# Fitting a minibinder to a Hint domain

This site poses a mixed chemical problem: aromatic and aliphatic side chains sit alongside exposed backbone and several arginines. A binder has to cover the greasy parts without stranding polar groups that would otherwise be satisfied by water.

The target is a Hint domain-containing protein from Paracoccaceae, and the binder has 73 residues. All structures and binding outcomes here come from computation, not experiment.

Target sequence: MSMMFVDNLAREANSLGEGTFHGISEGTRIFTANGLRPVEALCAGDRIVTREGVRVLRRVWIEEHAGPAIHVKASTLGTEQPAQDMTFAAGMPVVMRQWRQRGKDARTVVPLLRLVDGVEICRGADEVLRTYTLQFDTDQVVYAAGLEVFCAGTGVDNETWFKRGNIFLS

Starting binder: MKLTLLLIDEDGEEEIDLTELDENAPGYKENAVAIIKMYKQMEGPDKITAIFDDDDEEPKEYYFEKVDEISLN

Structure prediction before any mutation:
Amino acid sequence: MSMMFVDNLAREANSLGEGTFHGISEGTRIFTANGLRPVEALCAGDRIVTREGVRVLRRVWIEEHAGPAIHVKASTLGTEQPAQDMTFAAGMPVVMRQWRQRGKDARTVVPLLRLVDGVEICRGADEVLRTYTLQFDTDQVVYAAGLEVFCAGTGVDNETWFKRGNIFLS
Amino acid sequence: MKLTLLLIDEDGEEEIDLTELDENAPGYKENAVAIIKMYKQMEGPDKITAIFDDDDEEPKEYYFEKVDEISLN
Repeated sequence: MSMMFVDNLAREANSLGEGTFHGISEGTRIFTANGLRPVEALCAGDRIVTREGVRVLRRVWIEEHAGPAIHVKASTLGTEQPAQDMTFAAGMPVVMRQWRQRGKDARTVVPLLRLVDGVEICRGADEVLRTYTLQFDTDQVVYAAGLEVFCAGTGVDNETWFKRGNIFLS
Repeated sequence: MKLTLLLIDEDGEEEIDLTELDENAPGYKENAVAIIKMYKQMEGPDKITAIFDDDDEEPKEYYFEKVDEISLN
């Protein structure tokens, strides 16, 4: 059994060159302790709602980079989730629930590209995106535009984050 | 004050720690309600128990089964 299911993220991203094209797009609203806030407004010390509860944001990495973009239509993932059509990096690490029929979700972290269906979640042309990577004391999952986005723990820079996710190393 | 949610389904329960929510925010109850609703919708438990544990008093417990029922009145 894969211990983290993070190997899928590394393989999917690397095979398409998306290993470094990740992060949460500017304009994406994040569910925080004080309501929905755009990711670009978040700072260290902010309290963010995660799968484990409320956690304090430790660090935000901001990058402007190019790669395969994924378009998600408004309300694809729920009422106003997202509130408008959004564009994301194909390598943005999201939780995918395997075979949601087993009574217990088998969860794995995959690049957003894996959720492409060609109808409501579509791969578009390469785009330049301004993206934000959130870090907490421990690995966390945040809620953004109806997606569950994986965030590596504090003490990990972008390069180490990939290594912990088995993207670059063993 | 310690705030804990129990997300309950057929297979057991999962504990969610909301204690950091207590940090001086006006509208604490409104924010807590919004968060509990989010967990009900996103995680889909059958029931949610919210436990407010103040050192000086017995813990207060709230029980929710449907999103529309979620209130801390």

Each step edits the best design so far, called the reference, and is compared with it. Edited residues always belong to the binder.

## The first helix and the loop before it

Step 1 changes Met38 to Tyr. The methionine, in the first helix, packs against target Phe31 and Tyr143. The prediction is a large regression from the reference. No reliable bound arrangement emerges, perhaps because a rigid ring cannot follow the contours that a flexible methionine can.

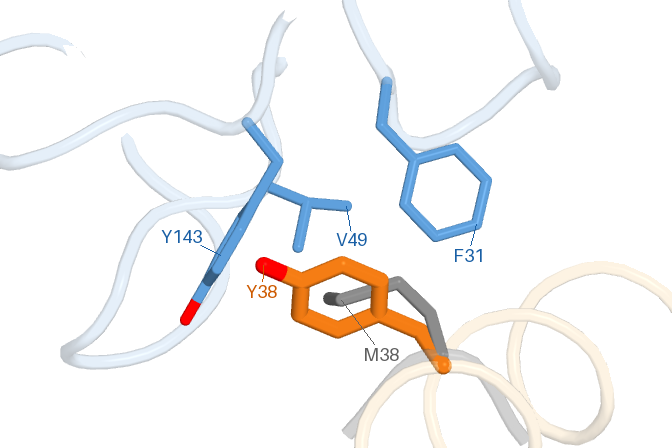
Met38 to Tyr beside target Phe31, Val49 and Tyr143, with the old side chain gray, the new one orange and target residues blue. Throughout, dashed lines are the polar contacts of just the one model drawn; the discussion ignores those that don't recur across predictions.

Step 2 changes Asn31 to Val, replacing a helix residue that hydrogen-bonds to the backbone of target Ala33. With this edit, predicted binding weakens sharply, and the binder's placement becomes uncertain. Valine's side chain cannot hydrogen-bond and may be too short to compensate through packing.

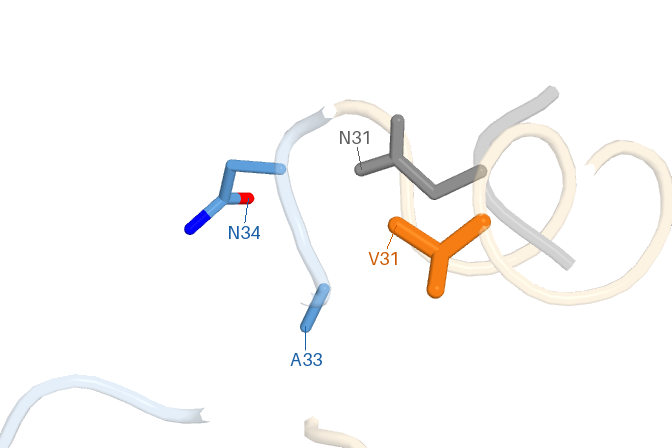
Asn31 to Val near target Ala33 and Asn34.

Step 3 combines Glu23 to Leu, Tyr39 to Trp and Glu43 to Leu. Glu23, in the loop, has no steady contact. Tyr39 packs on target Val49 and Tyr143 and hydrogen-bonds to the Thr50 backbone. Glu43 forms salt bridges with target Arg51, Arg97 and Arg107, plus a hydrogen bond to Tyr143.

With all three edits present, the modelled hold loosens greatly, leaving no trustworthy complex. Removing the arginines' charge partner is a plausible cause, but the edits cannot be separated.

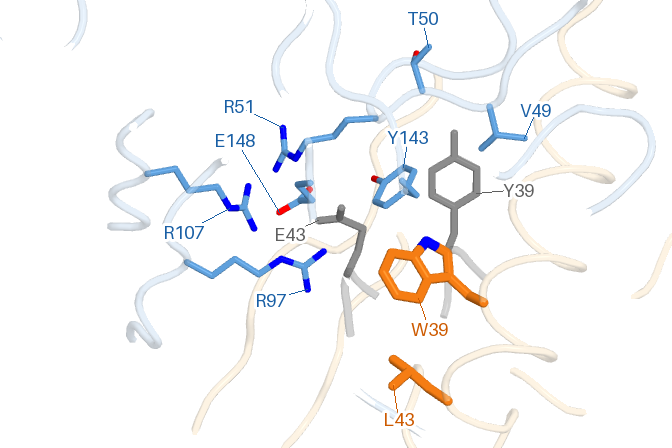
Tyr39 to Trp and Glu43 to Leu among target Val49, Arg51, Arg97, Arg107 and Tyr143.

Step 4 changes Leu18 to Ala in the loop, where the leucine rests on target Gly53. Predicted binding afterward is much weaker, with no dependable docking. A glycine leaves room for a neighbor to lie against the backbone, and alanine may not reach that far.

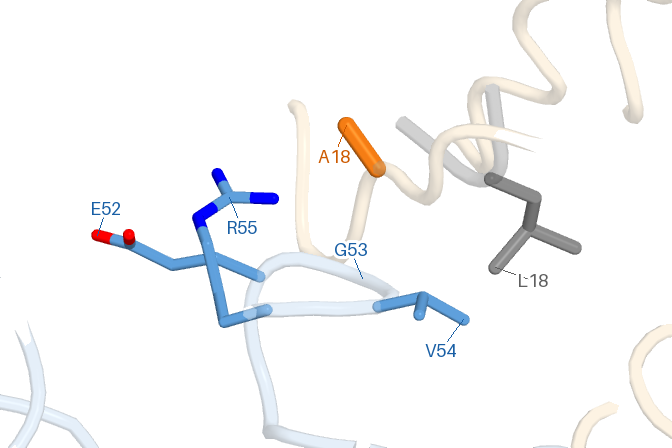
Leu18 to Ala alongside target Glu52, Gly53 and Val54.

Step 5 makes Glu20 to Lys, Asn31 to Met and Ile35 to Gln. Glu20 has a salt bridge and a backbone hydrogen bond with target Arg47, and packs on Val54. Asn31 bonds to the target's Ala33 backbone, and Ile35 packs on target Val49.

The set is predicted to fall far behind the reference, and its position on the target is unresolved. A positive charge facing arginine and an amide facing valine are both suspects, as is the lost asparagine bond.

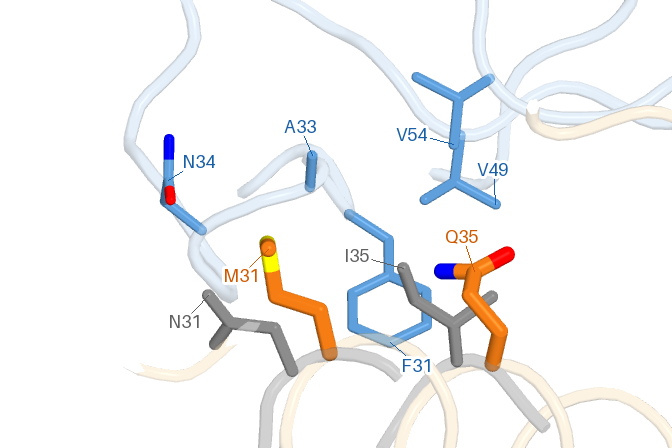
Asn31 to Met and Ile35 to Gln near target Phe31, Ala33 and Val49.

Step 6 changes Met38 to Phe, again at the contact with target Phe31 and Tyr143. Computed binding weakens severely, without a credible bound structure. Since phenylalanine fares like tyrosine, the trouble is probably the ring's shape rather than the hydroxyl.

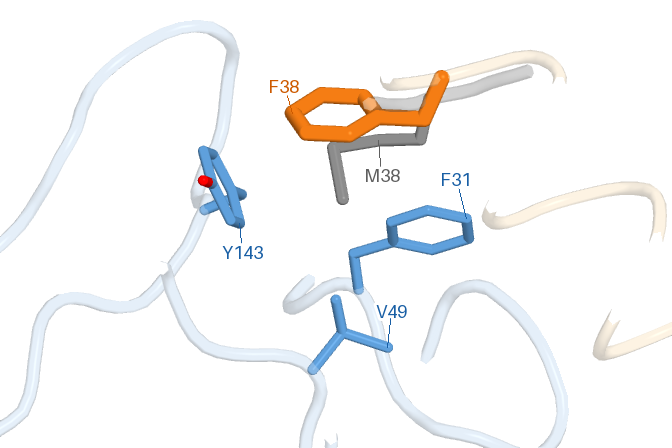
Met38 to Phe beside target Phe31, Val49 and Tyr143.

Step 7 changes Met42 to Ala, one helical turn along, where methionine packs on target Tyr143 and Glu148. Given this edit, the grip is expected to loosen dramatically. No convincing complex forms, which suggests that the long nonpolar side chain supplies important packing.

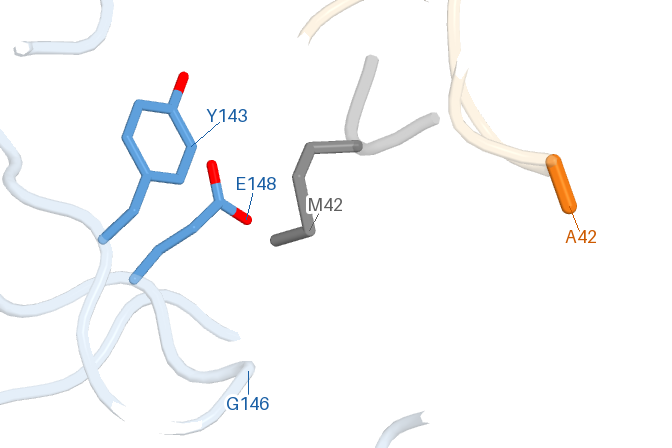
Met42 to Ala facing target Tyr143, Gly146 and Glu148.

## Around the target's Arg47, Ala33 and Tyr143

Step 8 changes Glu20 to Gly, at the loop position that pairs with target Arg47 and touches Val54. Binding after this edit is predicted to be stronger, so Gly20 joins the reference.

The salt bridge and Val54 contact disappear, but the backbone hydrogen bond to Arg47 survives, and binder Tyr39 now packs on target Arg51. Glycine may let the loop settle more comfortably, while an exposed salt bridge often earns little because both partners must shed water.

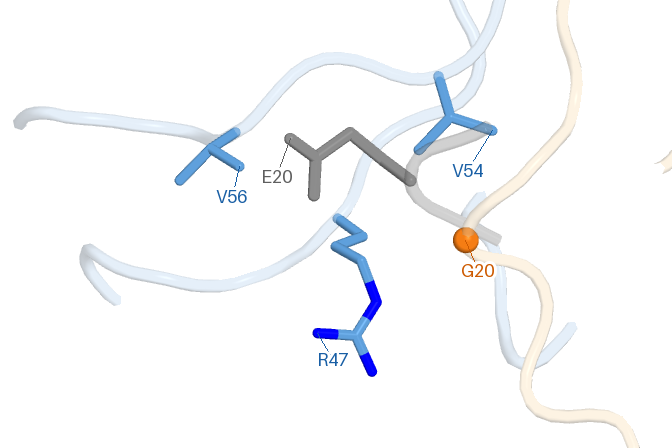
Glu20 to Gly near target Arg47, Val54 and Val56.

Step 9 changes Asp22 to His at a loop residue that only grazes target Ala33 and Asn34. The model shows a steep drop from the reference and cannot place the binder reliably. Such light contacts do not explain this; the aspartate may help shape the loop.

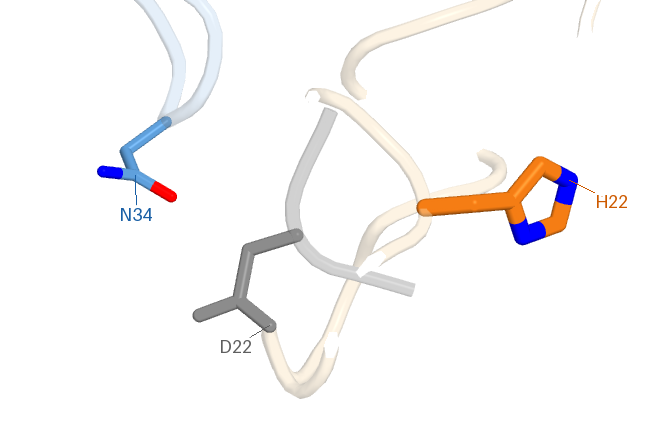
Asp22 to His beside target Asn34.

Step 10 changes Met42 to Gln. In the current reference, the methionine packs on target Tyr143 and Glu148 and has a backbone hydrogen bond to Arg97. With glutamine, predicted binding weakens considerably.

Gln42 keeps both packing partners and bonds to the target's Gly146 backbone, but the Arg97 bond is gone. Elsewhere, binder Asp22 gains a backbone bond with target Ala33, and binder Ala34 and Ile35 meet target Phe31. More contacts need not mean a better interface. Together with the alanine result, this suggests that position 42 needs both length and nonpolar character.

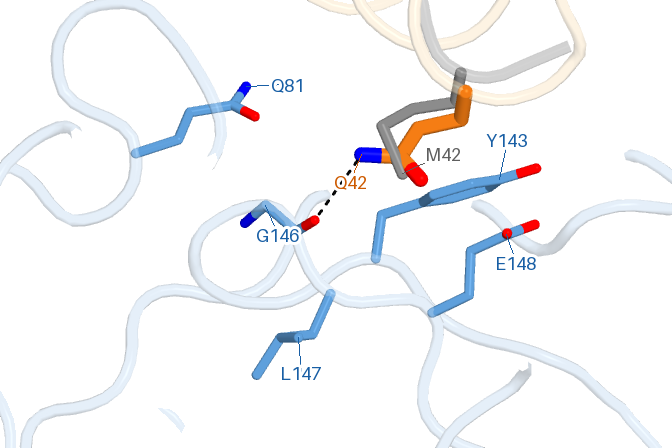
Met42 to Gln among target Tyr143, Gly146, Leu147 and Glu148.

Step 11 combines Asp17 to Gln, Asn31 to Leu and Ala34 to Val. Asp17, on the second strand, makes a backbone-to-backbone hydrogen bond with target Val54. In this reference, Asn31 only brushes target Asn34 and Gly35, and Ala34 just reaches target Phe31.

With these in place, the predicted hold is far looser and the docking is uncertain. The contacts offer no clear culprit, especially as glutamine can make the same backbone bond as aspartate.

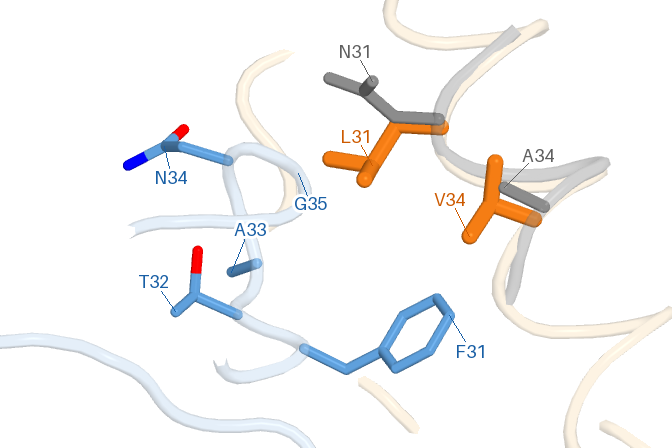
Asn31 to Leu and Ala34 to Val near target Phe31, Ala33, Asn34 and Gly35.

## The third strand and the helix face

Step 12 changes Thr49 to Ile on the binder's third strand, which has no steady target contact at this position. Computed binding afterward is stronger, and Ile49 is carried forward.

The isoleucine has no steady contact either, while binder Leu18 loses its packing on target Val54 and Tyr39 loses target Arg51. The interface does not explain the gain. Isoleucine suits strands and might stabilize the binder's own fold.

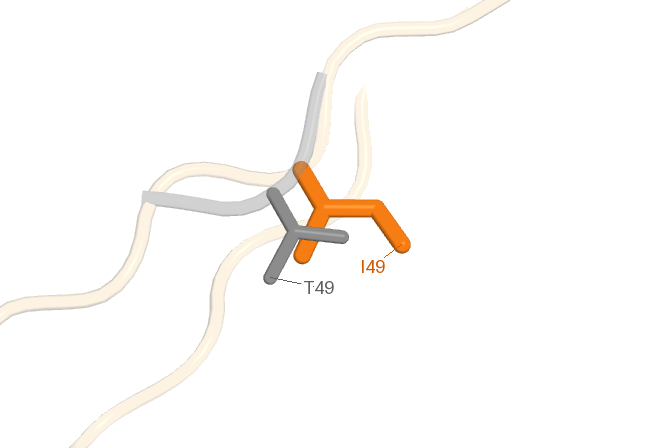
Thr49 to Ile, with no target residue close enough to draw.

Step 13 makes Asn31 to Trp, Ala32 to Val and Ile35 to Val. Here Asn31 hydrogen-bonds to the backbone of target Thr32 and Ala33 and packs on Gly35. Ala32 has no steady contact, and Ile35 rests on target Val49. The trio is a predicted improvement on the reference, and all three edits are kept.

Trp31 spreads over target Phe31, Asn34, Gly35 and Leu36 while bonding to the Thr32 backbone. Val35 still touches target Val49, and Val32 stays out of steady contact. In the loop, Leu21 gains target Val54 and Asp22 gains Asn34, while Leu18 leaves Gly53. Tryptophan offers a broad surface plus a side-chain hydrogen-bond donor, which the valine, methionine and leucine tried at 31 lack. That is a plausible explanation, though no variant isolates it.

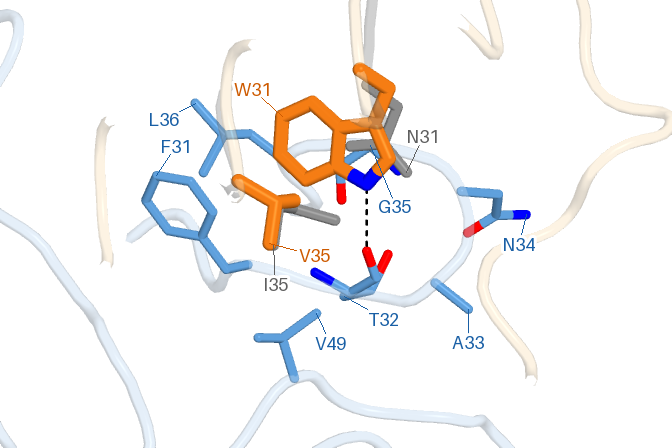
Asn31 to Trp and Ile35 to Val against target Phe31, Thr32, Asn34, Gly35, Leu36 and Val49.

## The arginine cluster and the flanking loops

Step 14 combines Glu23 to Pro, Trp31 to Ile and Glu43 to Phe. Glu23 has no steady partner, and Trp31 covers the patch just described. Glu43 has its three salt bridges, its bond to target Tyr143 and a backbone bond to Arg102. With this combination, modelled binding weakens greatly.

Ile31 touches only target Asn34 and Gly35, Phe43 merely packs on target Arg51, and Pro23 has no steady contact. Binder Asp22 loses target Ala33 and Asn34, although Gln41 gains a bond to the target's Leu77 backbone. Polar anchoring is lost at both ends of the helix face, which probably matters, but blame cannot be assigned to one edit.

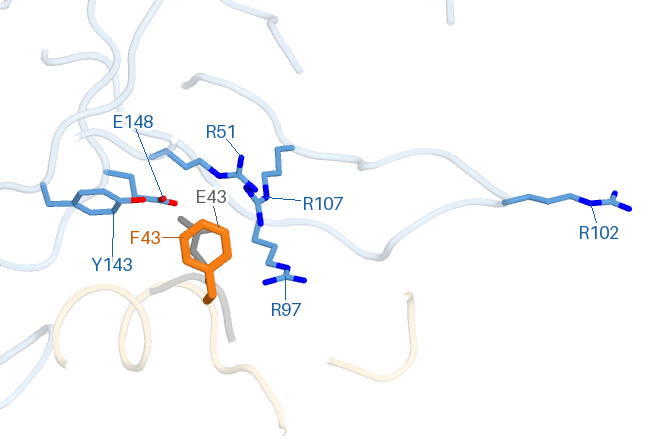
Glu43 to Phe among target Arg51, Arg97, Arg102, Arg107 and Tyr143.

Step 15 changes Pro45 to Asp in the loop after the helix, where proline lightly touches target Arg102. With aspartate there, the hold is expected to loosen. Asp45 makes no steady contact despite the nearby positive charge, and the loop may miss proline's rigidity.

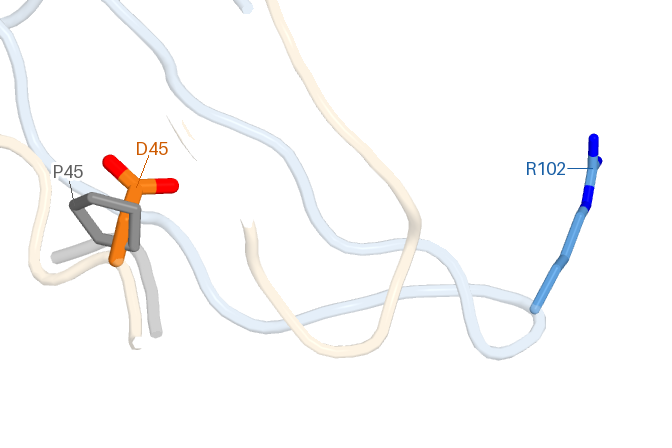
Pro45 to Asp near target Arg102.

Step 16 changes Thr19 to Ile at a loop residue in marginal contact with target Val54. Predicted binding after the edit is much weaker, with no well-defined complex. That slight contact does not account for the result, so a disturbed loop is only a guess.

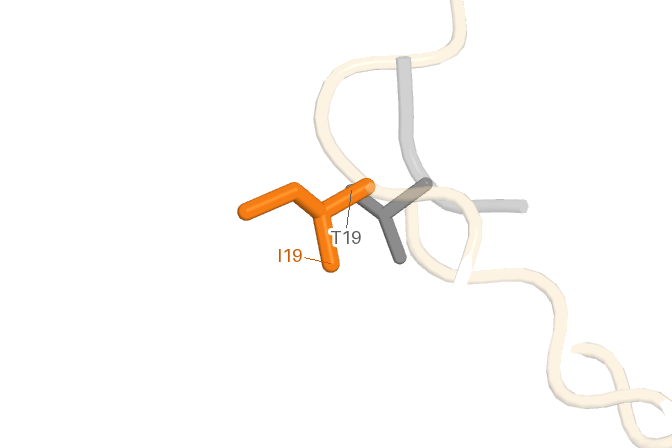
Thr19 to Ile, with no target residue near enough to show.

## What the site asks of a binder

The best design is the reference from step 13, carrying Glu20 to Gly, Asn31 to Trp, Ala32 to Val, Ile35 to Val and Thr49 to Ile. It is predicted to bind far better than the start, with a confidently modelled interface.

Final binder: MKLTLLLIDEDGEEEIDLTGLDENAPGYKEWVVAVIKMYKQMEGPDKIIAIFDDDDEEPKEYYFEKVDEISLN

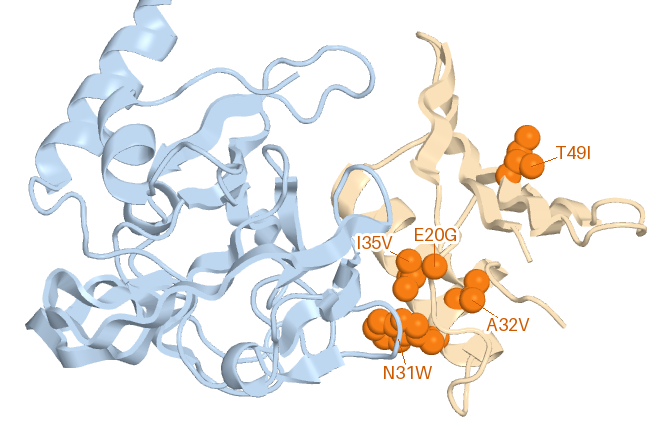
The final complex, with the target pale blue, the binder pale orange and side chains that differ from the start as orange spheres.

The predictions favor flexible, nonpolar methionines at binder positions 38 and 42, flanking target Tyr143. They disfavor aromatic rings at 38 and short or polar replacements at 42. The favored helix also has Trp31 packing and hydrogen-bonding along the target's Phe31 to Leu36 stretch, Val35 and Tyr39 over target Val49, and Glu43 facing the arginine cluster. Evidence for these four choices comes from combined edits, so it is less certain.

In the strand and loop, the best model uses backbone bonds from binder positions 17, 20 and 22 to target Val54, Arg47 and Ala33. The predictions favor glycine at 20 and isoleucine at 49, and retaining Leu18, Thr19, Asp22 and Pro45. They caution against treating a lightly contacting loop residue as free to change, or assuming that every target arginine needs an acidic partner.